The target is a dinitrogenase iron-molybdenum cofactor biosynthesis domain-containing protein from Methanocella.

Target sequence: MICVTATSDDLDCKVDERFGRCKFFILVDPSTMKFKAVPNVAADASGGAGIKAANAVLKYAPAAIITGLIGDNALNVLKASSVKVYSCEDVSVREAVEMYNAGKLSRIDAPE

Starting minibinder: MNPEELRKKTIKEIAEAEPDAKEYYERKVKFFLSLGYSEKKAKKQASRYLRYIVDNWDPGYTPKQAIAALSDDID

Structure prediction before any mutation:
């Protein structure tokens, strides 16, 4: 199971380029494409959205996170776990998962 | 300088014109260096973040206000 930040609640919406204030987390099985959309409770936080979003996502124990841009605070929280963080631009959630499966996404939590 | 003029500029030109943008960019470079990125790759990543700020900057905001608001969107 992997997590994709999303602008809406389905696979055909765009990846939300913001991690901390994304609208939804799409929890998707990359082999079957079965998914669940979870509203990001941190999207409306007065502050610390990246930390709150990172902690919320870690509760689902995803193998990977796919997003656009992610901030220092969120990355530091995520580095304490084994989760891998990937970046993409201007693609749908479905396209991002397909690129993940093909090994075409770049890691952003560490140099390659 | 107004956001529409900044959107047409390179990252180097933006940093030269706007001290707050330069400071933000340099903080991002230092962050990616701390993750183990080479200087070239750290600058490439930091450029993506500053480009996001400039591309989404509300014309009614000062540079400091825009950076604060938009960096909070991703942080």
């Amino acid at each position: 199971m992997i997590c994709v930040t999303a602008t809406s609640d389905d696979l055909d919406c765009k990846v939300d380029e913001r991690f901390g204030r994304c609208k939804f987390f799409i929890l998707v099985d990359p082999s079957t494409m079965k998914f669940k959309a979870v509203p990001n409770v941190a999207a409306d936080a007065s502050g610390g959205a990246g930390i709150k979003a990172a902690n919320a996502v870690l509760k689902y124990a995803p193998a990977a996170i796919i997003t656009g841009l992610i901030g220092d605070n969120a990355l530091n929280v995520l580095k304490a776990s084994s989760v891998k963080v990937y970046s993409c631009e201007d693609v749908s959630v479905r396209e991002a998962v397909e690129m993940y499966n093909a090994g075409k996404l770049s890691r952003i939590d560490a140099p390659e | 300088m107004n956001p529409e003029e900044l959107r047409k500029k390179t990252i180097k030109e933006i940093a030269e014109a706007e001290p707050d943008a330069k400071e933000y960019y340099e903080r991002k470079v230092k962050f990616f260096l701390s993750l183990g990125y080479s200087e070239k790759k750290a600058k490439k990543q930091a450029s993506r973040y500053l480009r996001y700020i400039v591309d989404n900057w509300d014309p009614g905001y000062t540079p400091k206000q825009a950076i604060a608001a938009l960096s909070d969107d991703i942080d």

No binder here was made or tested; all structures and binding effects are predictions.

Problem: The binder's loop residue Tyr37 hydrogen-bonds to the backbone of target Ile108, and its terminal Asp75 to target Gly50, Asp72 and Asn73. What does Y37F+D75N do?

Solution: This variant is predicted to stabilize the complex and becomes the parent. Phe37 lies against target Ile108, Ala110 and Pro111, while Asn75 keeps only the Gly50 bond. Removing a negative charge near target Asp72 may help, though either swap could be responsible.

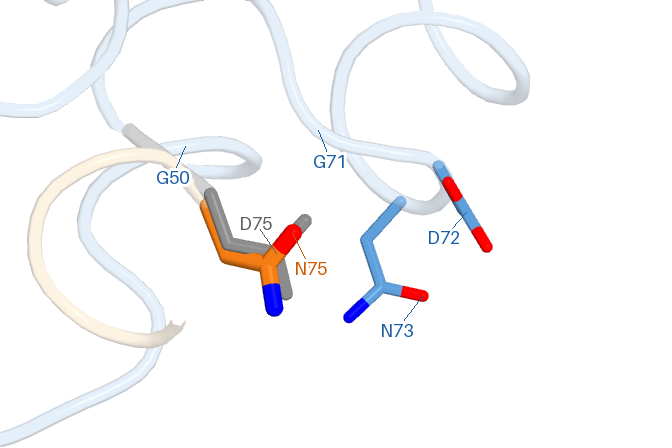
D75N, old side chain gray and new orange, with target Gly50, Gly71, Asp72 and Asn73 in blue. The close-ups each come from a single predicted structure, whose polar contacts are dashed; a bond that most other predictions lack is treated as absent in the text.

Problem: Binder Phe32 touches target Ile108. Binder Arg48, in helix 4, contacts target Gly68 and Leu69 and forms a salt bridge with Glu89. How does F32L+R48K fare?

Solution: It is predicted to destabilize the complex, so the parent stays. Both new residues merely graze the target. Lysine keeps the charge but probably lacks arginine's reach and spread of hydrogen-bond donors.

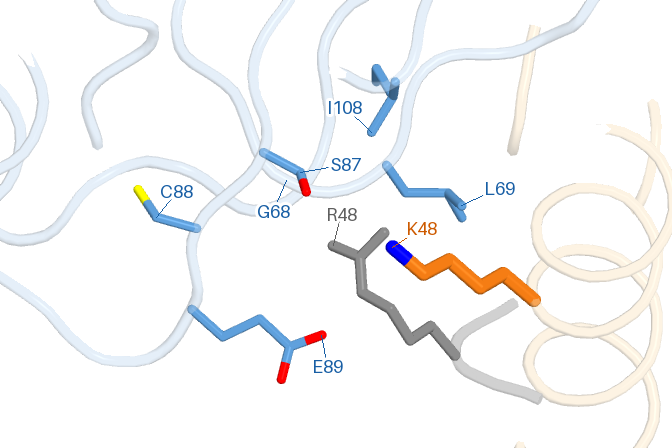
R48K with target Gly68, Leu69 and Glu89.

Problem: What if the same contacts, binder Phe32 with target Ile108 and binder Arg48 with target Glu89, meet F32L+R48V?

Solution: Strong destabilization is predicted, and no reliable binding pose emerges. Short, nonpolar valine presumably cannot replace arginine's salt bridge or backbone hydrogen bond.

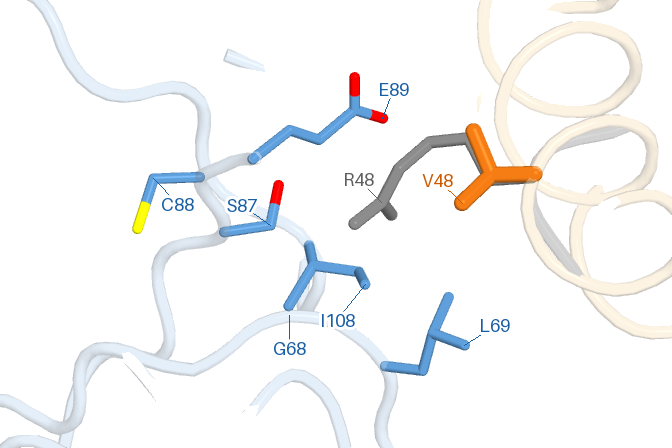
R48V overlaid on the parent's pose, with target Gly68, Leu69 and Glu89.

Problem: Binder Leu35 touches target Lys79, while binder Tyr49 covers target Leu69 and Ile70 and hydrogen-bonds to the latter's backbone. What follows from L35Q+Y49R?

Solution: The pair is predicted to destabilize the complex greatly, leaving the binder's placement uncertain. A charged arginine likely suits that hydrophobic patch poorly, and glutamine may add to the cost.

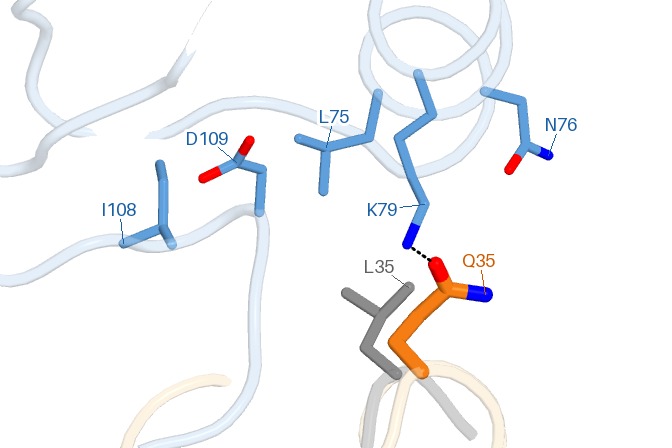
L35Q with target Leu75, Asn76 and Lys79.

Problem: Binder Thr10, in a loop, and Leu70, in helix 5, have no lasting target contact. Does T10S+L70G matter?

Solution: It is predicted to stabilize the complex and is carried forward. Neither new residue engages the target, but binder Asp73 gains a salt bridge to target Arg18, and binder Asn75 shifts its backbone bond from target Gly50 to Gly71. Glycine may let the tail settle differently.

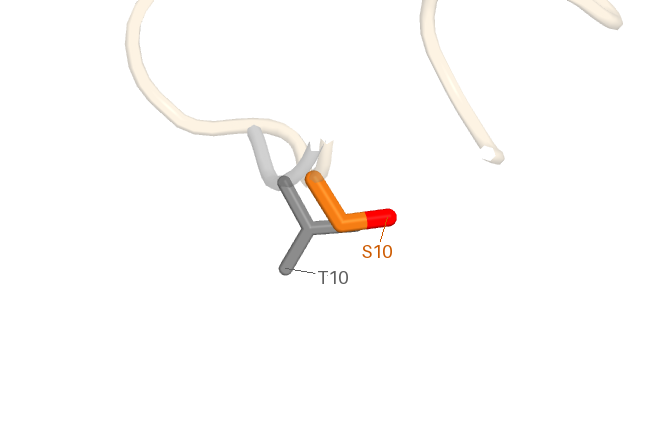
T10S, with no target residue near enough to draw.

Problem: Binder Ala21, in helix 3, lacks a target partner, and Lys41, in helix 4, only brushes target Pro111 and Glu112. What about A21L+K41E?

Solution: Predicted to stabilize the complex greatly, this becomes the parent. Neither new residue holds a target contact, so contacts offer little explanation. Leucine might improve the binder's own packing.

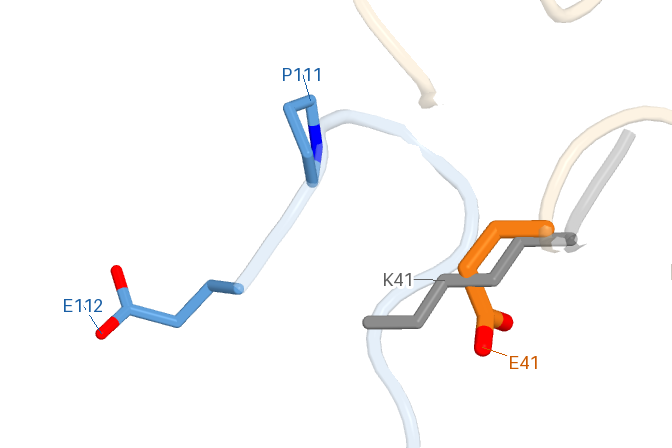
K41E with target Pro111 and Glu112.

Problem: In binder helix 3, Lys28 forms a salt bridge with target Asp72, and Phe31 rests against target Asp72, Leu75 and Asn76. How does K28H+F31K compare?

Solution: It is predicted to destabilize the complex sharply. Lys31 takes over the bridge that His28 drops, but loses target Leu75 and Asn76. Relocating the charge apparently cannot repay the lost aromatic packing.

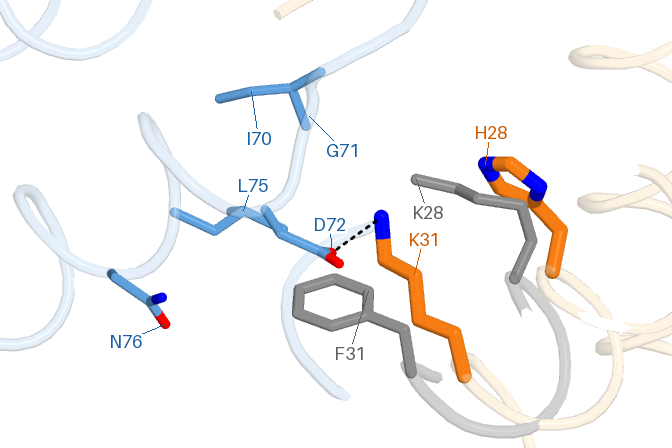
K28H+F31K with target Asp72, Leu75 and Asn76.

Problem: Binder Phe37 touches target Ile108, Ala110 and Pro111, and binder Asn75 meets target Ala49, Gly50 and Gly71. What does the reversion F37Y+N75D do?

Solution: A large loss of stability is predicted, although both residues form hydrogen bonds. Binder Asp73 loses its bridge to target Arg18. Stripping water from the added hydroxyl and charge may cost more than their bonds return.

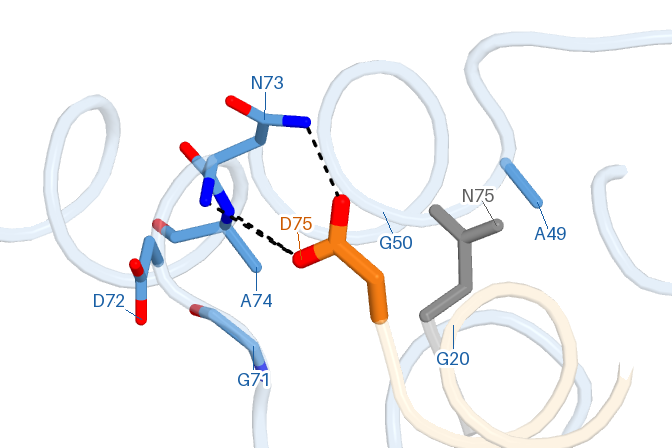
N75D with target Gly50, Gly71, Asn73 and Ala74.

Problem: Binder Leu35 leans on target Lys79, and binder Asn75 bonds to target Gly50 and Gly71. What comes of L35F+N75D?

Solution: The swaps are predicted to destabilize the complex strongly. Phe35 adds target Leu75 and Asp109, but Asp75 bonds to target Gly20, and binder Ile74 loses its backbone bonds to target Phe19 and Gly20. The rearranged tail may be the cost.

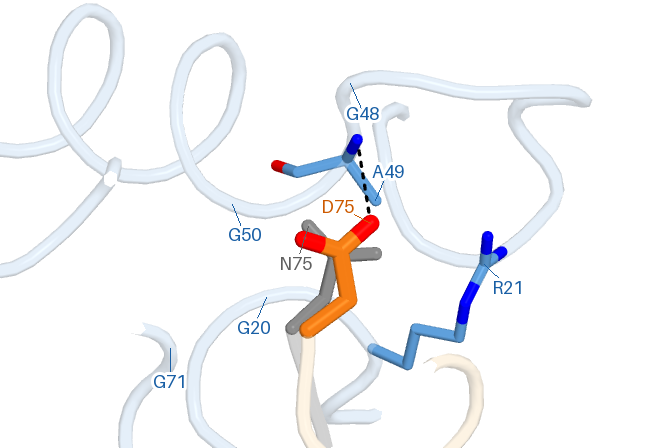
N75D with target Gly20, Ala49 and Gly50.

Problem: Binder Ala68, in helix 5, has no regular target partner, while Asn75 sits against target Ala49 and Gly50. And A68V+N75D?

Solution: This too is predicted to destabilize the complex greatly. Val68 gains no contact, and binder Ile74 loses the same backbone bonds. The recurrence points to Asp75, without isolating it.

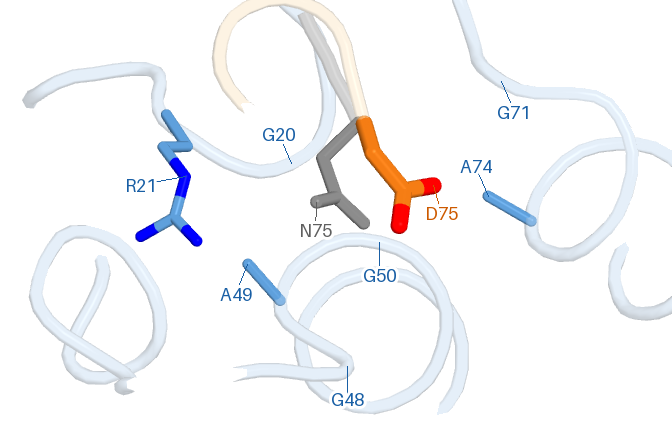
N75D with target Gly20, Arg21 and Gly50.

Problem: Binder Leu35 contacts target Lys79, whereas binder Glu41 has no steady partner. What happens with L35F+E41K?

Solution: Predicted stability falls steeply. Phe35 again reaches target Leu75 and Asp109, and Lys41 hydrogen-bonds to the backbone of target Glu112. These added contacts do not explain the loss.

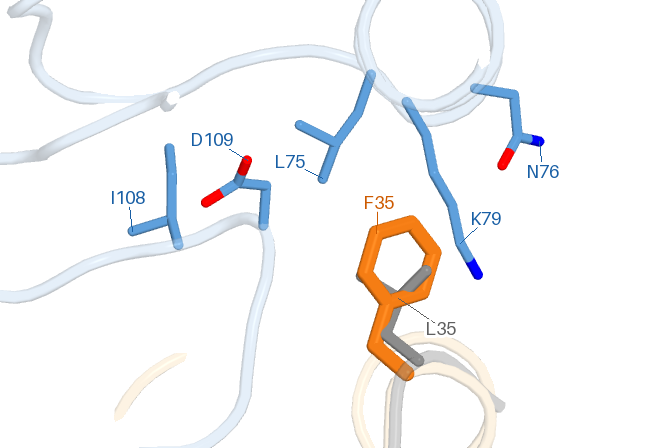
L35F with target Leu75, Lys79 and Asp109.

Problem: In binder helix 4, Tyr49 covers target Leu69 and Ile70, and Tyr52 touches target Glu17 and Leu69. What does Y49W+Y52E bring?

Solution: It is predicted to destabilize the complex severely, with no dependable pose. Tryptophan may be too bulky, and glutamate may repel target Glu17.

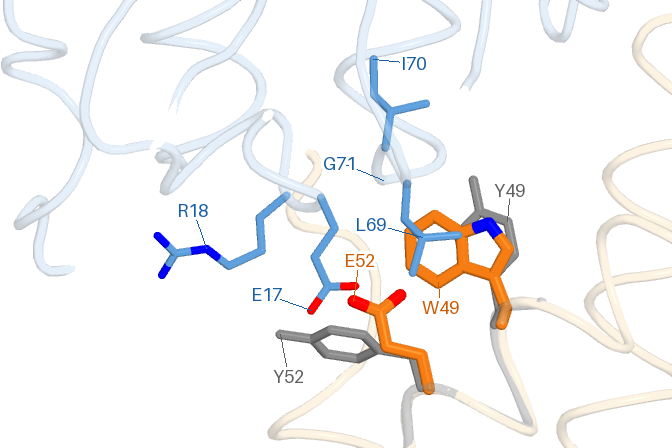
Y49W+Y52E overlaid on the parent's pose, with target Glu17, Leu69 and Ile70.

Problem: Binder Arg48 pairs with target Glu89, and the binder's own Asp72 with target Arg21. How does R48Y+D72Y fare?

Solution: Heavy destabilization is predicted, and the binder cannot be placed with confidence. Neutral tyrosines cannot make either salt bridge, which is the likely cause.

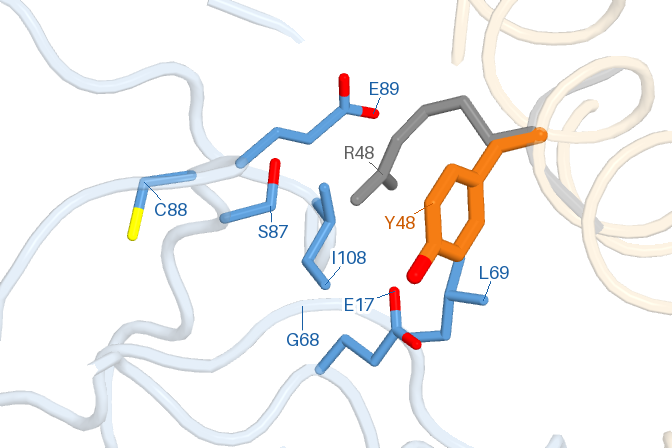
R48Y overlaid on the parent's pose, with target Gly68, Leu69 and Glu89.

Problem: Binder Tyr52 lies against target Glu17 and Leu69, and binder Asp73 pairs with target Arg18. What is the effect of Y52F+D73Y?

Solution: The variant is predicted to destabilize the complex greatly. Phe52 keeps both neighbors, while Tyr73 only rests against target Arg18. The lost charge pair is the likelier cause, though the missing hydroxyl could contribute.

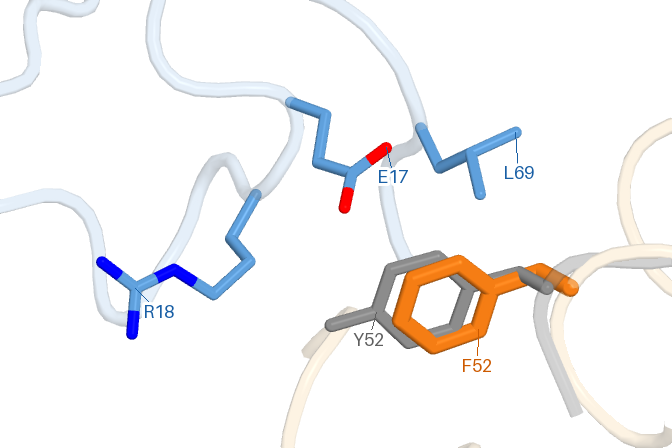
Y52F with target Glu17, Arg18 and Leu69.

Problem: Binder Tyr49 and Asn75 hydrogen-bond to the target backbone, the first at Ile70 and the second at Gly50 and Gly71. What about Y49L+N75Y?

Solution: The complex is predicted to be far less stable, with no trustworthy pose. Leucine lacks tyrosine's hydroxyl, and a terminal ring may crowd the target's glycine-rich loops.

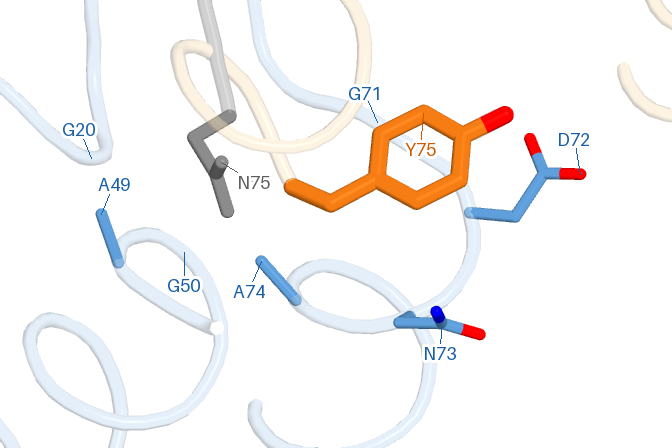
N75Y with target Ala49, Gly50 and Gly71.

Problem: Binder Phe31 touches target Asp72, Leu75 and Asn76, while binder Asp55, in helix 4, holds no target contact. Does F31Y+D55N change anything?

Solution: Predicted stability is about the same, and the parent is kept. Tyr31 hydrogen-bonds to target Asn76 and the Asp72 backbone, and binder Asn55 stays uninvolved. The new bonds may simply replace bonds to water.

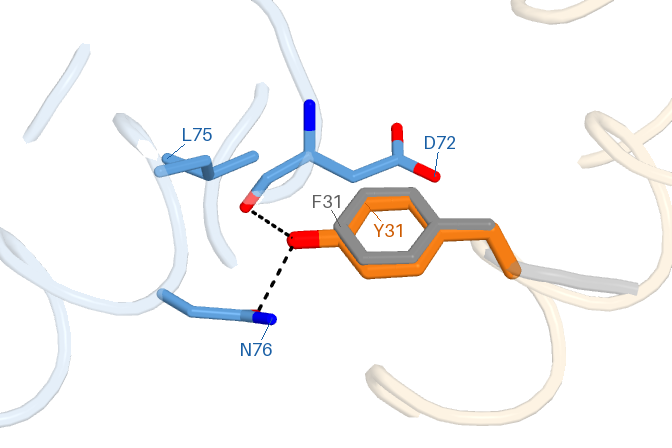
F31Y with target Asp72, Leu75 and Asn76.

Problem: Binder Lys28 and Phe31 both meet target Asp72, one by charge and one by packing. What results from K28M+F31H?

Solution: Together they are predicted to destabilize the complex strongly. Met28 loses the salt bridge, and His31 hydrogen-bonds to target Asp72 but leaves Leu75 and Asn76. That bond seems a poor substitute for the bridge and broader packing.

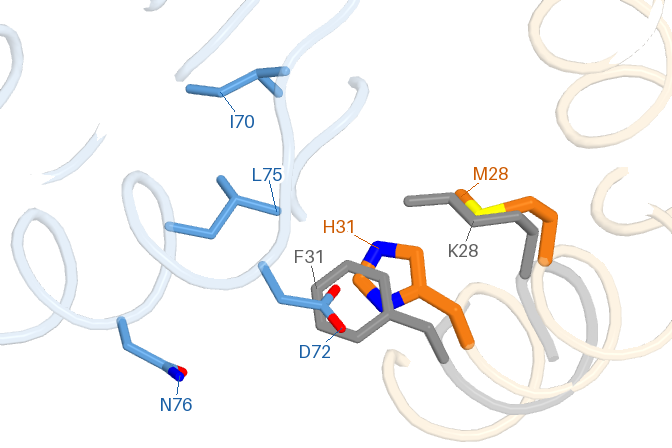
K28M+F31H with target Asp72, Leu75 and Asn76.

Problem: Binder Leu35 touches target Lys79. Binder Ile74 nestles against target Leu69 and Ile70, its backbone bonded to Phe19 and Gly20. How does L35H+I74H compare?

Solution: A large destabilization is predicted. His35 hydrogen-bonds to target Asn76 and Lys79, while His74 moves its backbone bonding to target Gly71, and binder Asp73 loses its salt bridge. Histidine probably disturbs the tail's fit.

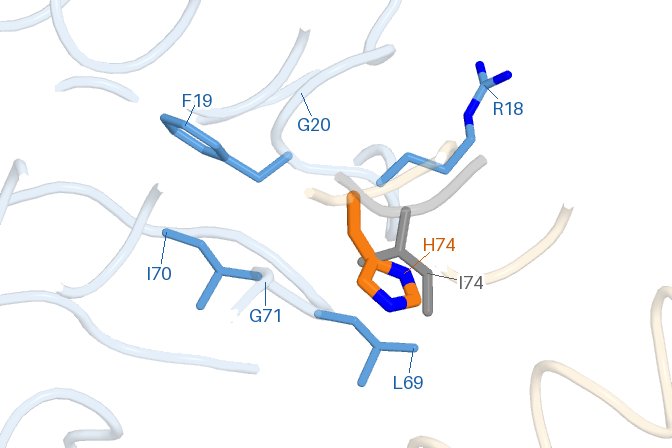
I74H with target Phe19, Gly20, Leu69 and Ile70.

Problem: Binder Tyr49 bonds to the backbone of target Ile70, and binder Asp73 pairs with target Arg18. What does Y49F+D73W do?

Solution: It is predicted to destabilize the complex greatly. Phe49 still covers target Leu69 and Ile70, and Trp73 lies against target Arg18, but both polar links vanish. Packing alone appears insufficient.

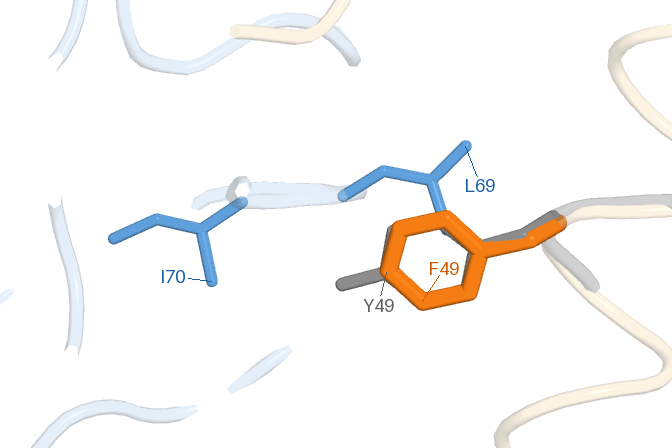
Y49F with target Leu69 and Ile70.

The best design carries T10S+A21L+Y37F+K41E+L70G+D75N. It is predicted to form a far more stable complex than the starting binder, with a confidently modelled interface.

Final sequence: MNPEELRKKSIKEIAEAEPDLKEYYERKVKFFLSLGFSEKEAKKQASRYLRYIVDNWDPGYTPKQAIAAGSDDIN

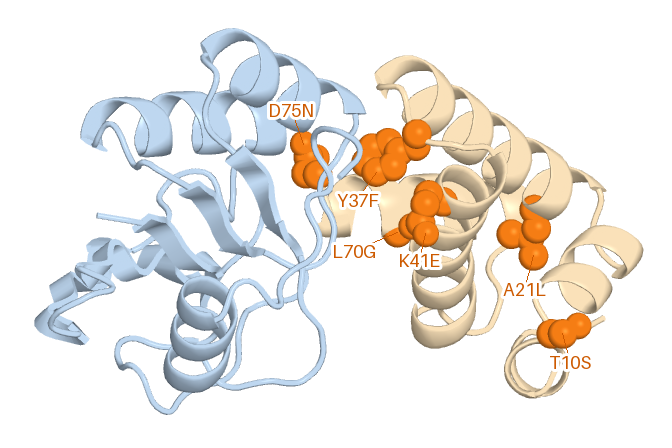
The final complex, target pale blue and binder pale orange, with side chains changed from the start as orange spheres.

The predictions favor a binder that covers target Leu69 and Ile70 with aromatic and aliphatic side chains, here Tyr49, Tyr52 and Ile74. Around them, binder Lys28, Arg48, Asp72 and Asp73 supply opposite charges for target Asp72, Glu89, Arg21 and Arg18, respectively. The binder also does best with a six-membered aromatic ring at 31, leucine at 35, phenylalanine at 37 and neutral asparagine at 75. Its Ser10, Leu21, Glu41 and Gly70 accompany predicted gains without steady target contact.

The predictions disfavor trading salt bridges for rings, replacing binder Tyr49, and ending the binder with aspartate, and extra contacts alone do not ensure a gain. Because swaps come in pairs, each single-position preference remains an inference.